User: A proline starts an alanine-rich helix at the site this minibinder faces. The target is a HIT family protein from a Chloroflexota bacterium.

Target sequence: MPAWEDPDRWQAICDPAGCPICTDGPQDVLLELDATWVTAPVHAALQGYACVVSKQHVVEPWELPDRGASFWADAMRVAEALKTHVDAVKMNYEIHGNTIPHLHLHLYPRYPGDPHAGRPIGADEVHATRSPAELAAIRAAIEQGARGAA

Starting binder, 94 residues: MEEVVEVTIGKEIVFVFRVRMPLKRFDPFDLRGLLGESIFINKPRRNDDGTTTVMIAIAADSLEEAEEKLEEVLELLEEYEEGGSPERRRRLAR

Modelled complex:
């Protein structure tokens, strides 16, 4: 059930003091960038999945300074590196925040024949389990993109 | 070998090697069943000078152990390029 079905709970977690990311930090941090953390869990919906989490606590992206220019720069750098690393045919970009409103962007690489058949990602489905070697390769690919751009 | 970086993922240490090789038709997914979970190889990237760079990530307790595993991986890649087919490559890898 989405957090907003309980207005008091929703208000509390929209405040930095009640936000799990602000109080406990993001989980599965792979890399820290200028405005964001990149996170990548062991179990994911698709190969190459990563999440871009805003360091600044905001609910909507336009609440960030300059309408999120730094957040989007980090996000686009990560998305391009992921697409290249796994040779995806497309990236899907999803911002929800229905359970945790702290701004985060899901990055899902899409492939010919992937289990979602062109449909949006089913949030509870796991179709990739990543080893430490694979997660390290994802991190290295993102860092390579930064050095190559410079 | 052009570069190695050490990365920590949870409690695991991973050494990520960047290796320049003359690979022309390698698909790393053909090798995944042969390498085990401690090793990951990305799809090779063609450089502007016609060479190819491959990223090889190896979970190991030390750089020395990772380098020993890297040598085995490089031998498999050379055999794959020489053999040309998954069936021939599988026989050489066993």
């Amino acid at each position: 059930m989405p957090a907003w079905e309980d207005p008091d709970r929703w208000q509390a977690i929209c405040d930095p003091a009640g936000c799990p990311i602000c109080t406990d930090g993001p989980q599965d941090v792979l890399l820290e960038l200028d405005a964001t953390w990149v996170t990548a869990p062991v179990h994911a919906a698709l190969q190459g999945y990563a999440c871009v989490v805003s360091k600044q606590h905001v609910v909507e992206p336009w609440e960030l300074p300059d309408r999120g220019a730094s957040f989007w720069a980090d996000a686009m750098r990560v998305a391009e590196a992921l697409k290249t690393h796994v040779d995806a045919v497309k990236m899907n970009y999803e911002i929800h925040g229905n359970t945790i409103p702290h701004l985060h962007l899901h990055l899902y690489p899409r492939y010919p024949g992937d289990p979602h058949a062109g449909r949006p990602i089913g949030a509870d489905e796991v179709h990739a389990t990543r080893s430490p070697a694979e997660l390290a390769a994802i991190r290295a690919a993102i860092e390579q993109g930064a050095r190559g751009a410079a | 070998m052009e570069e190695v970086v050490e990365v920590t993922i949870g409690k695991e240490i991973v050494f990520v090697f960047r290796v320049r090789m003359p690979l022309k038709r390698f698909d790393p997914f053909d090798l995944r069943g042969l390498l085990g979970e401690s090793i990951f190889i990305n799809k090779p990237r063609r450089n502007d000078d016609g060479t190819t760079t491959v990223m090889i990530a190896i979970a190991a307790d030390s750089l020395e152990e990772a380098e020993e595993k890297l040598e085995e991986v490089l031998e498999l890649l050379e055999e794959y390029e020489e053999g040309g087919s998954p069936e021939r490559r599988r026989r050489l890898a066993r």

How should I read the comparisons?

Model: Every structure and binding effect here is computed, not measured. All mutations are in the binder, and each variant is compared with the parent sequence, the best design so far.

User: Binder strand residues Val7, Glu12 and Phe40 pack against target Ala136 and Arg139, Pro132, and Ala133, Glu134 and Ala137, respectively. Phe29 grazes target Gln47. Is Val7Ala/Glu12Asp/Phe29His/Phe40Met an improvement?

Model: No, it is predicted to be a large step backward, with no reliable binding mode. Shortening Val7 may remove useful packing, though any of the mutations could contribute.

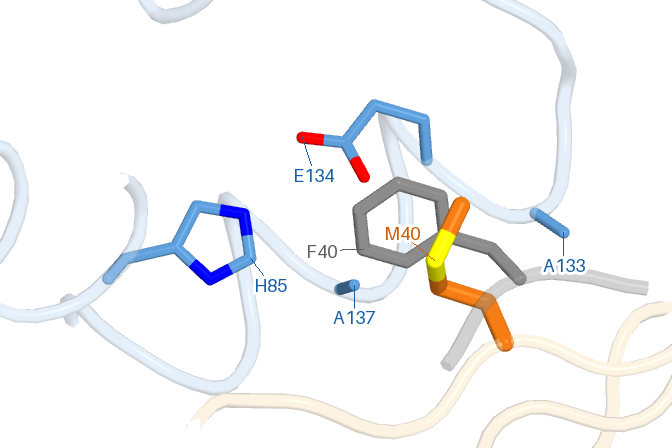
Phe40Met beside target His85, Ala133, Glu134 and Ala137, with old side chains gray, new ones orange and target residues blue. Each close-up shows one of several predicted models, with close polar atoms joined by dashes; a bond that most other predictions lack is treated as absent in the text.

User: Glu12Thr/Phe29Gln again changes the residues at target Pro132 and Gln47. Does it bind worse?

Model: No, it is predicted to bind better and becomes the parent sequence. Thr12 still rests on Pro132, while Gln29 has no lasting contact. A compact, uncharged side chain may suit the proline ring, but the contacts do not clearly explain the gain.

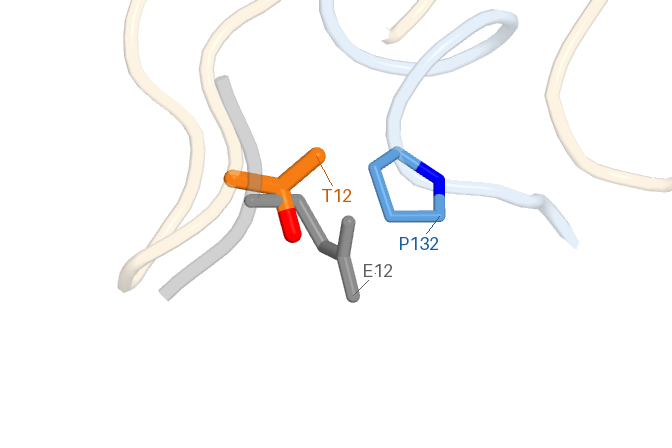
Glu12Thr beside target Pro132.

User: Characterise Val5Arg/Val7Ile/Pro28Tyr/Phe40Met. Val5 and Pro28 have no steady partners, while Val7 and Phe40 lie against the target's alanine-rich helix.

Model: Binding is predicted to improve, and all these mutations carry forward. The binder shifts, and Tyr28, in its first helix, packs against target Gln47, His85 and Val86. Arg5 forms a salt bridge with target Glu143, despite the like charge of nearby Arg139. Ile7 and Met40 keep their predecessors' partners, and binder Arg32 pairs with target Glu134. The added aromatic packing and charge pairing plausibly outweigh some contacts lost elsewhere.

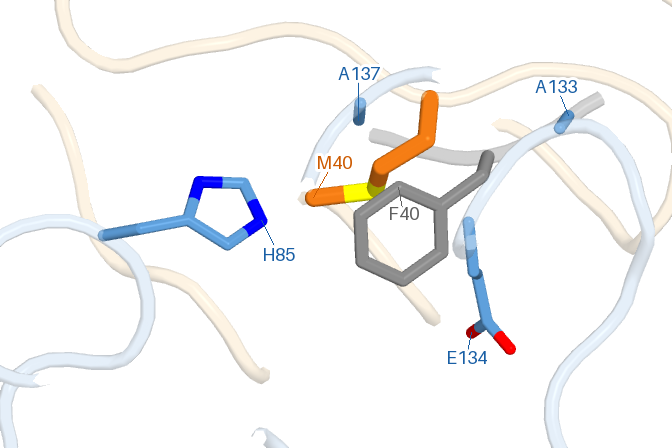
Phe40Met beside target His85, Ala133, Glu134 and Ala137.

User: Could Ile9Phe/Val14Asn/Met40His/Ile41Leu weaken the interaction? Ile9 sits on target Pro132, Leu135 and Ala136, Val14 on Pro132 and Ala136, and Met40 on Ala133, Glu134 and Ala137. Ile41 brushes target His85 and Ala137.

Model: Yes, it likely weakens it greatly, and no dependable pose is predicted. Phe9 may crowd the nonpolar patch, while Asn14 would press a polar amide against it.

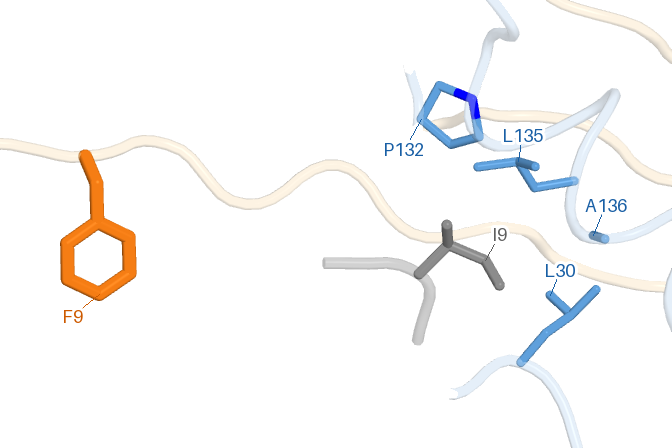
Ile9Phe, overlaid on the parent pose, near target Leu30, Pro132, Leu135 and Ala136.

User: Arg5 pairs with target Glu143, and Asn42 hydrogen-bonds to target Ala137's backbone and touches Ala141. Asp27 and Met55 skim target Asp87 and Gln144, respectively. Does Arg5Ala/Asp27Gly/Asn42Asp/Met55Tyr improve on that?

Model: No, predicted binding falls sharply, and the binder's placement becomes uncertain. Ala5 cannot form the salt bridge, and Asp42 cannot normally donate a side-chain hydrogen bond, so either loss may matter.

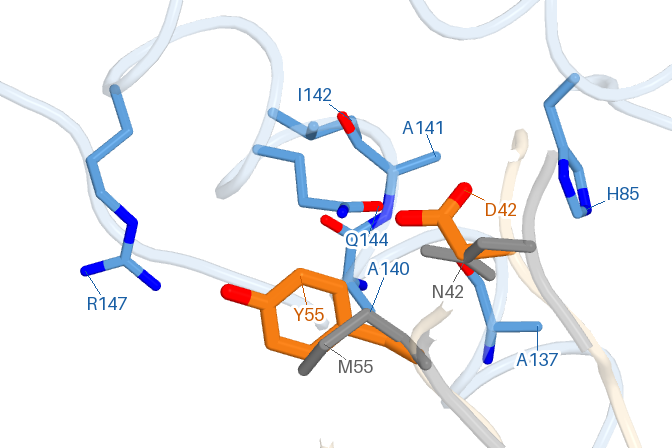
Asn42Asp and Met55Tyr, overlaid on the parent pose, near target His85, Ala137, Ala140, Ala141 and Gln144.

User: Is Thr8Asn/Asp27His worse? Thr8 has no steady target contact, and Asp27 only skims target Asp87.

Model: No, it is predicted to be equivalent, so the parent sequence stays. Asn8 remains unengaged and His27 just reaches Asp87, suggesting both are too peripheral to matter much.

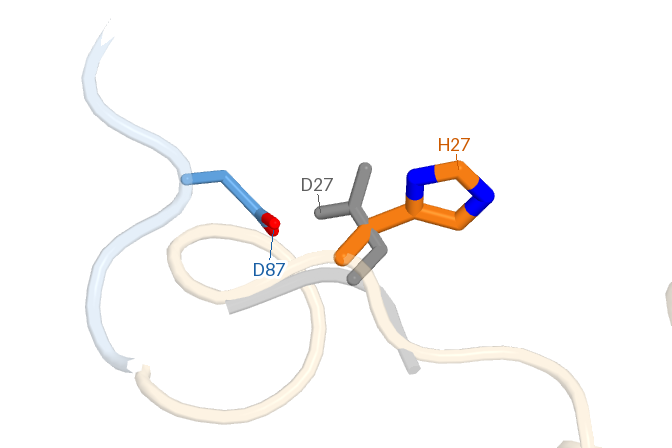
Asp27His beside target Asp87.

User: How does Asp27His/Met40Ser/Val73Thr/Glu81Asp fare? Asp27 borders target Asp87, and Met40 covers target Ala133, Glu134 and Ala137. Val73 and Glu81, in the binder's second helix, lack target partners.

Model: Predicted binding improves, making this the parent sequence. Ser40 keeps Ala133 and hydrogen-bonds to Glu134. Binder Tyr28 also bonds to Glu134, while Arg32 stops packing there, and Val14 regains Ala133. His27 remains marginal, and Thr73 and Asp81 stay clear of the target. A small hydroxyl may suit the glutamate better than methionine does, although Met40Ser is not tested alone.

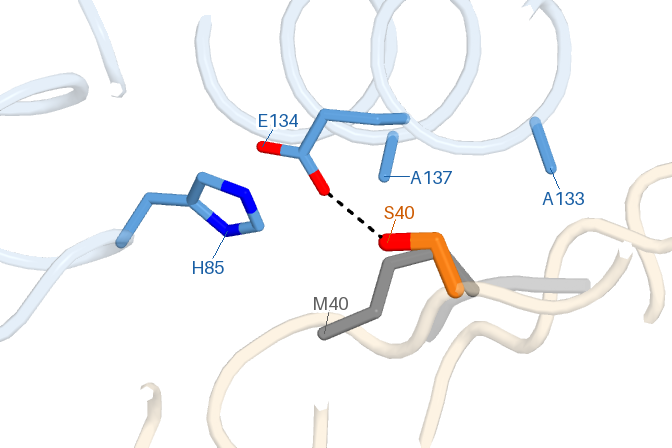
Met40Ser beside target His85, Ala133, Glu134 and Ala137.

User: Might Phe26Met/His27Asn/Lys43Glu/Met55Asn weaken binding? In the binder's loops, Phe26 brushes target His85 and Asp87, His27 brushes Asp87, and Lys43 rests on target Thr84. Met55 grazes target Gln144.

Model: Yes, a large loss is predicted. Met26 and Asn27 lose touch with the target, Glu43 only skims Thr84 and His85, and Tyr28 leaves target Gln47. Asn55 gains a hydrogen bond to Gln144, apparently too little to compensate. Reversing the charge at position 43 may also be unfavorable near target Asp87.

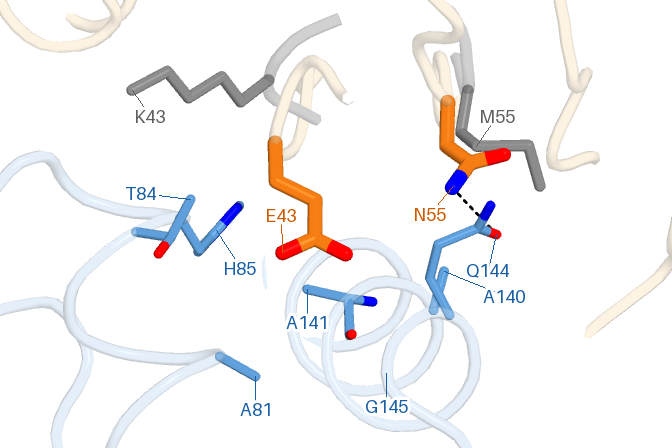
Lys43Glu and Met55Asn near target Thr84, His85, Ala140, Ala141 and Gln144.

User: Ala59, on a binder strand, just reaches target Ala133, and binder loop residue Gly84 has no partner. Is Ala59Glu/Gly84Ala an improvement?

Model: No, it is a predicted step backward. Glu59 packs against target Pro132 and Ala133 and bonds to the latter's backbone, and Lys43 pairs with target Asp87. Ala84 stays unengaged. However, Tyr28 loses target Gln47 and its hydrogen bond to Glu134, which may outweigh the gains.

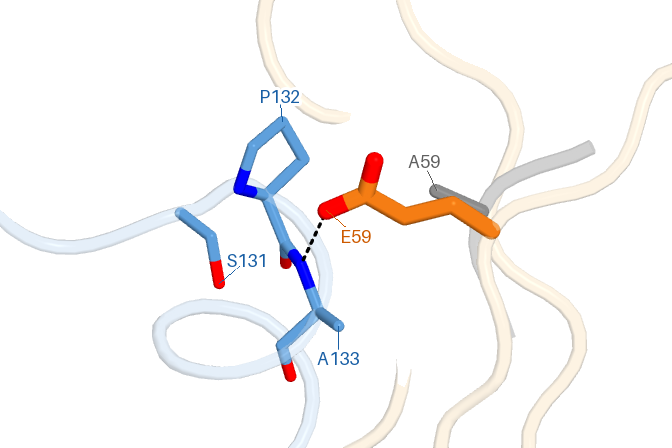
Ala59Glu beside target Ser131, Pro132 and Ala133.

User: Does Gln29Ala/Ser38Asp/Ile39Leu/Arg45Ile bind worse? The old contacts are all light: Gln29 with target Tyr111, Ser38 and Ile39 with Ala133, and Arg45 with Gln144.

Model: No, the prediction is about level, and the parent sequence is retained. Ala29 loses its contact, Asp38 and Leu39 still graze Ala133, Ile45 packs against Gln144, and Tyr28 bonds to target Gln47. These positions seem to form a tolerant rim.

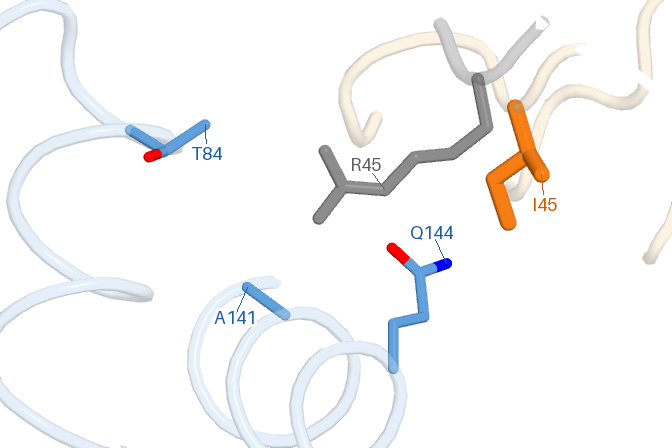
Arg45Ile near target Thr84, Ala141 and Gln144.

User: Characterise Ile9Trp/Val14Phe/Gln29Leu/Asn42Ser. Ile9 and Val14 cover the patch around target Pro132 and Ala136, Gln29 skims target Tyr111, and Asn42 rests on target Ala141.

Model: Predicted binding is severely impaired, with no trustworthy arrangement of the complex. The target's small side chains suggest a close fit against the binder's sheet, which bulky rings at positions 9 and 14 could prevent.

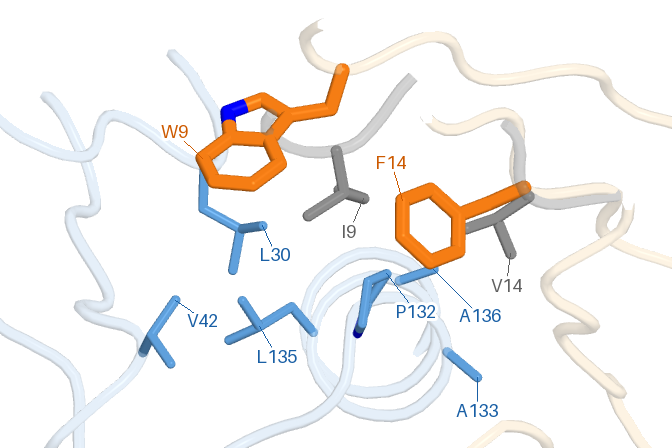
Ile9Trp and Val14Phe, overlaid on the parent pose, near target Pro132, Ala133, Leu135 and Ala136.

User: Could Arg5Met/Gln29Arg/Asn42Asp/Ala57Val weaken the interaction? The old residues meet target Glu143, Tyr111, Ala141 and Ala133, respectively.

Model: Yes, it is expected to weaken greatly, despite new contacts. Arg29 pairs with target Asp87, Asp42 bonds to target His85, and Val57 spreads over target Ala133, Ala136 and Ala137. But Met5 cannot keep the salt bridge, Val14 loses Ala133, and Tyr28 loses target Gln47 and its bond to Glu134. The larger Val57 may disturb the close fit.

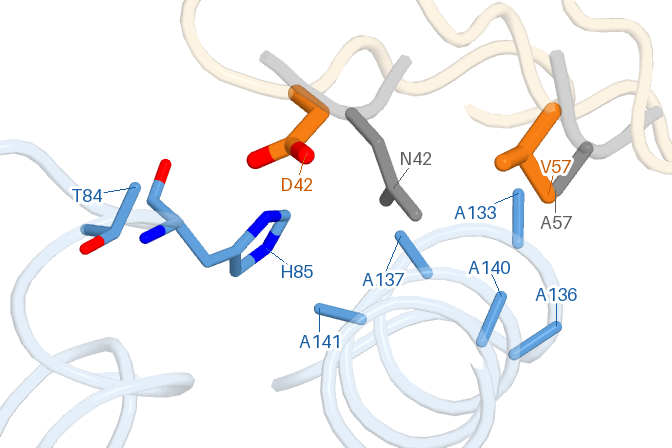
Asn42Asp and Ala57Val near target His85, Ala133, Ala136, Ala137 and Ala141.

User: Tyr28 packs among target Gln47, His85, Val86, Asp87 and Glu134, bonding to Glu134 and, through its backbone, to Asp87. Ala93, near the binder's end, has no partner. Is Tyr28Pro/Ala93Arg better?

Model: No, it is predicted to be far worse. Neither new residue holds a target contact. Proline lacks tyrosine's aromatic ring, hydroxyl and backbone NH, so Tyr28Pro is the likelier cause.

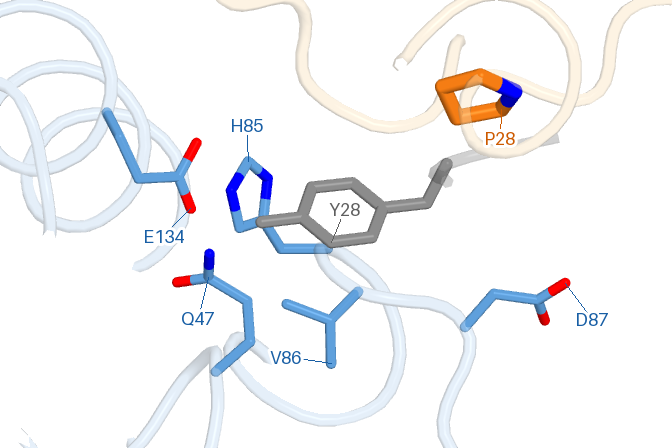
Tyr28Pro near target Gln47, His85, Val86, Asp87 and Glu134.

User: Is Ala59Glu/Ala93Gly worse than the parent sequence? Ala59 brushes target Ala133, and Ala93 is off the interface.

Model: No, it is predicted to be equivalent and is not adopted. Glu59 again packs on target Pro132 and Ala133 with a bond to Ala133's backbone, Gly93 stays unengaged, and Ile9 loses target Ala136. Glu59 therefore seems tolerable, hinting that the earlier decline involves Gly84Ala, perhaps through the shape of the binder's loop.

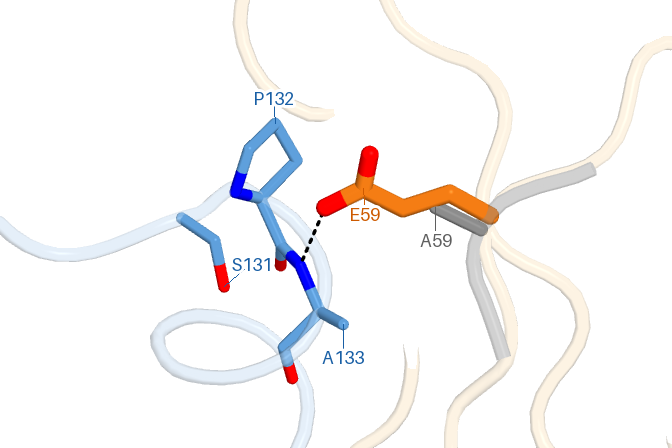
Ala59Glu near target Ser131, Pro132 and Ala133.

User: What is the outcome of Ile7Thr/Ile9Trp/Thr12Ser/Lys43Tyr? Ile7, Ile9 and Thr12 together cover target Pro132, Leu135 and Ala136, while Lys43 touches target Thr84.

Model: Binding is predicted to suffer badly, and the pose is unresolved. Thr7 and Ser12 offer less nonpolar surface and Trp9 adds bulk, which together could spoil the fit against the target helix.

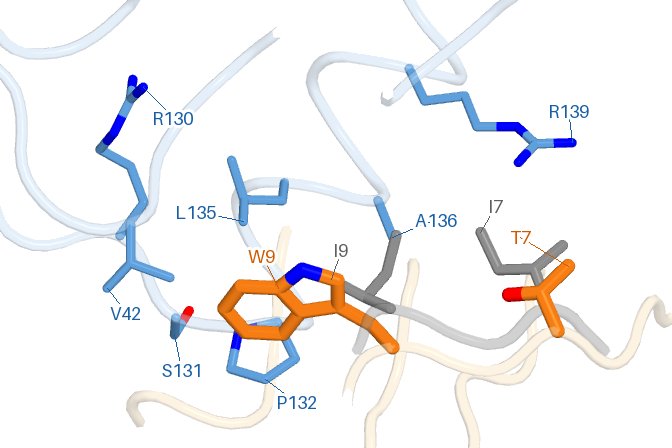
Ile7Thr and Ile9Trp, overlaid on the parent pose, near target Pro132, Leu135, Ala136 and Arg139.

User: Could Phe26Lys/Ser38Met/Asn42Phe/Arg45Thr weaken binding? Asn42 packs on target Ala141. Phe26 lightly touches target His85 and Asp87, Ser38 touches Ala133, and Arg45 touches Gln144.

Model: Yes, the prediction drops steeply. Lys26 and Thr45 lose contact, and Met38 stays marginal. Phe42 settles against target His85, Ala137 and Ala140, while the binder shifts and Tyr28 loses target Gln47, His85 and Val86. The new ring may displace the tyrosine.

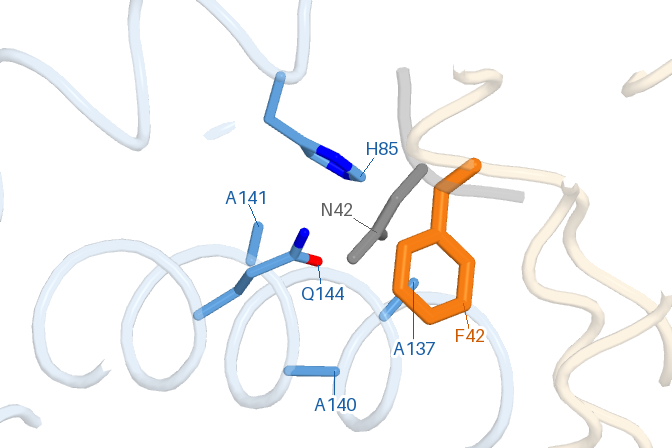
Asn42Phe near target His85, Ala137, Ala140, Ala141 and Gln144.

User: Does Ile9Met/Ile39Leu/Asn42Lys/Arg45Thr improve binding? Ile9 fits against target Pro132, Leu135 and Ala136, and Asn42 against Ala141. Ile39 and Arg45 skim target Ala133 and Gln144, respectively.

Model: No, it is a large predicted setback, with no credible docked structure. Leu39 is tolerated in an earlier variant, so suspicion falls more on flexible Met9 and long, charged Lys42.

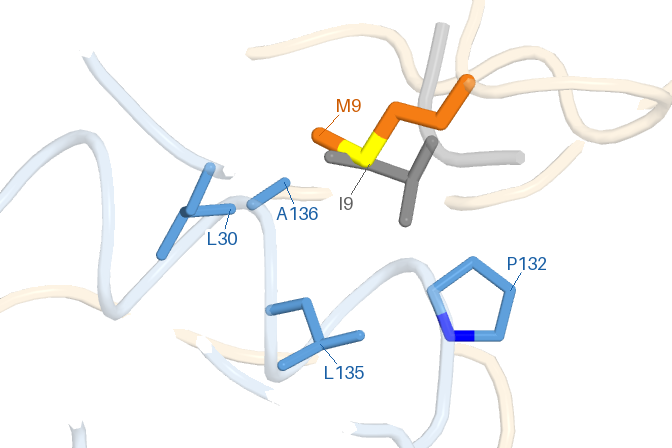
Ile9Met, overlaid on the parent pose, near target Leu30, Pro132, Leu135 and Ala136.

User: Which design is best overall?

Model: The one carrying Val5Arg/Val7Ile/Glu12Thr/Asp27His/Pro28Tyr/Phe29Gln/Phe40Ser/Val73Thr/Glu81Asp. It is predicted to bind far better than the start, with a confidently modelled interface.

Its sequence: MEEVREITIGKTIVFVFRVRMPLKRFHYQDLRGLLGESISINKPRRNDDGTTTVMIAIAADSLEEAEEKLEETLELLEEYDEGGSPERRRRLAR

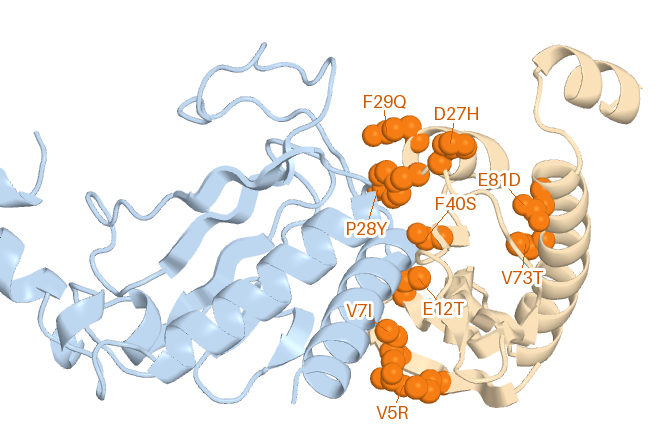
The whole final complex, with the target pale blue, the binder pale orange and side chains that differ from the start as orange spheres.

User: What does this target want from a binder?

Model: The predictions favor compact side chains against the target's helix: branched Ile7, Ile9, Thr12 and Val14 over Pro132, Leu135 and Ala136, and small Ala57 against Ala133. They also favor a tyrosine at binder position 28, packing among target Gln47, His85 and Val86 and hydrogen-bonding to Asp87 and Glu134. Ser40 offers Glu134 another hydroxyl, Arg5 supplies a positive charge for target Glu143, and Asn42 and Lys43 rest on target Ala141 and Thr84.

Because mutations come in groups, individual roles remain inferences. Still, every variant replacing Ile9 or Asn42 is predicted to bind far worse. The predictions argue against aromatic bulk at binder positions 9, 14 and 42, removing Arg5's charge, and adding contacts that cost Tyr28 its own.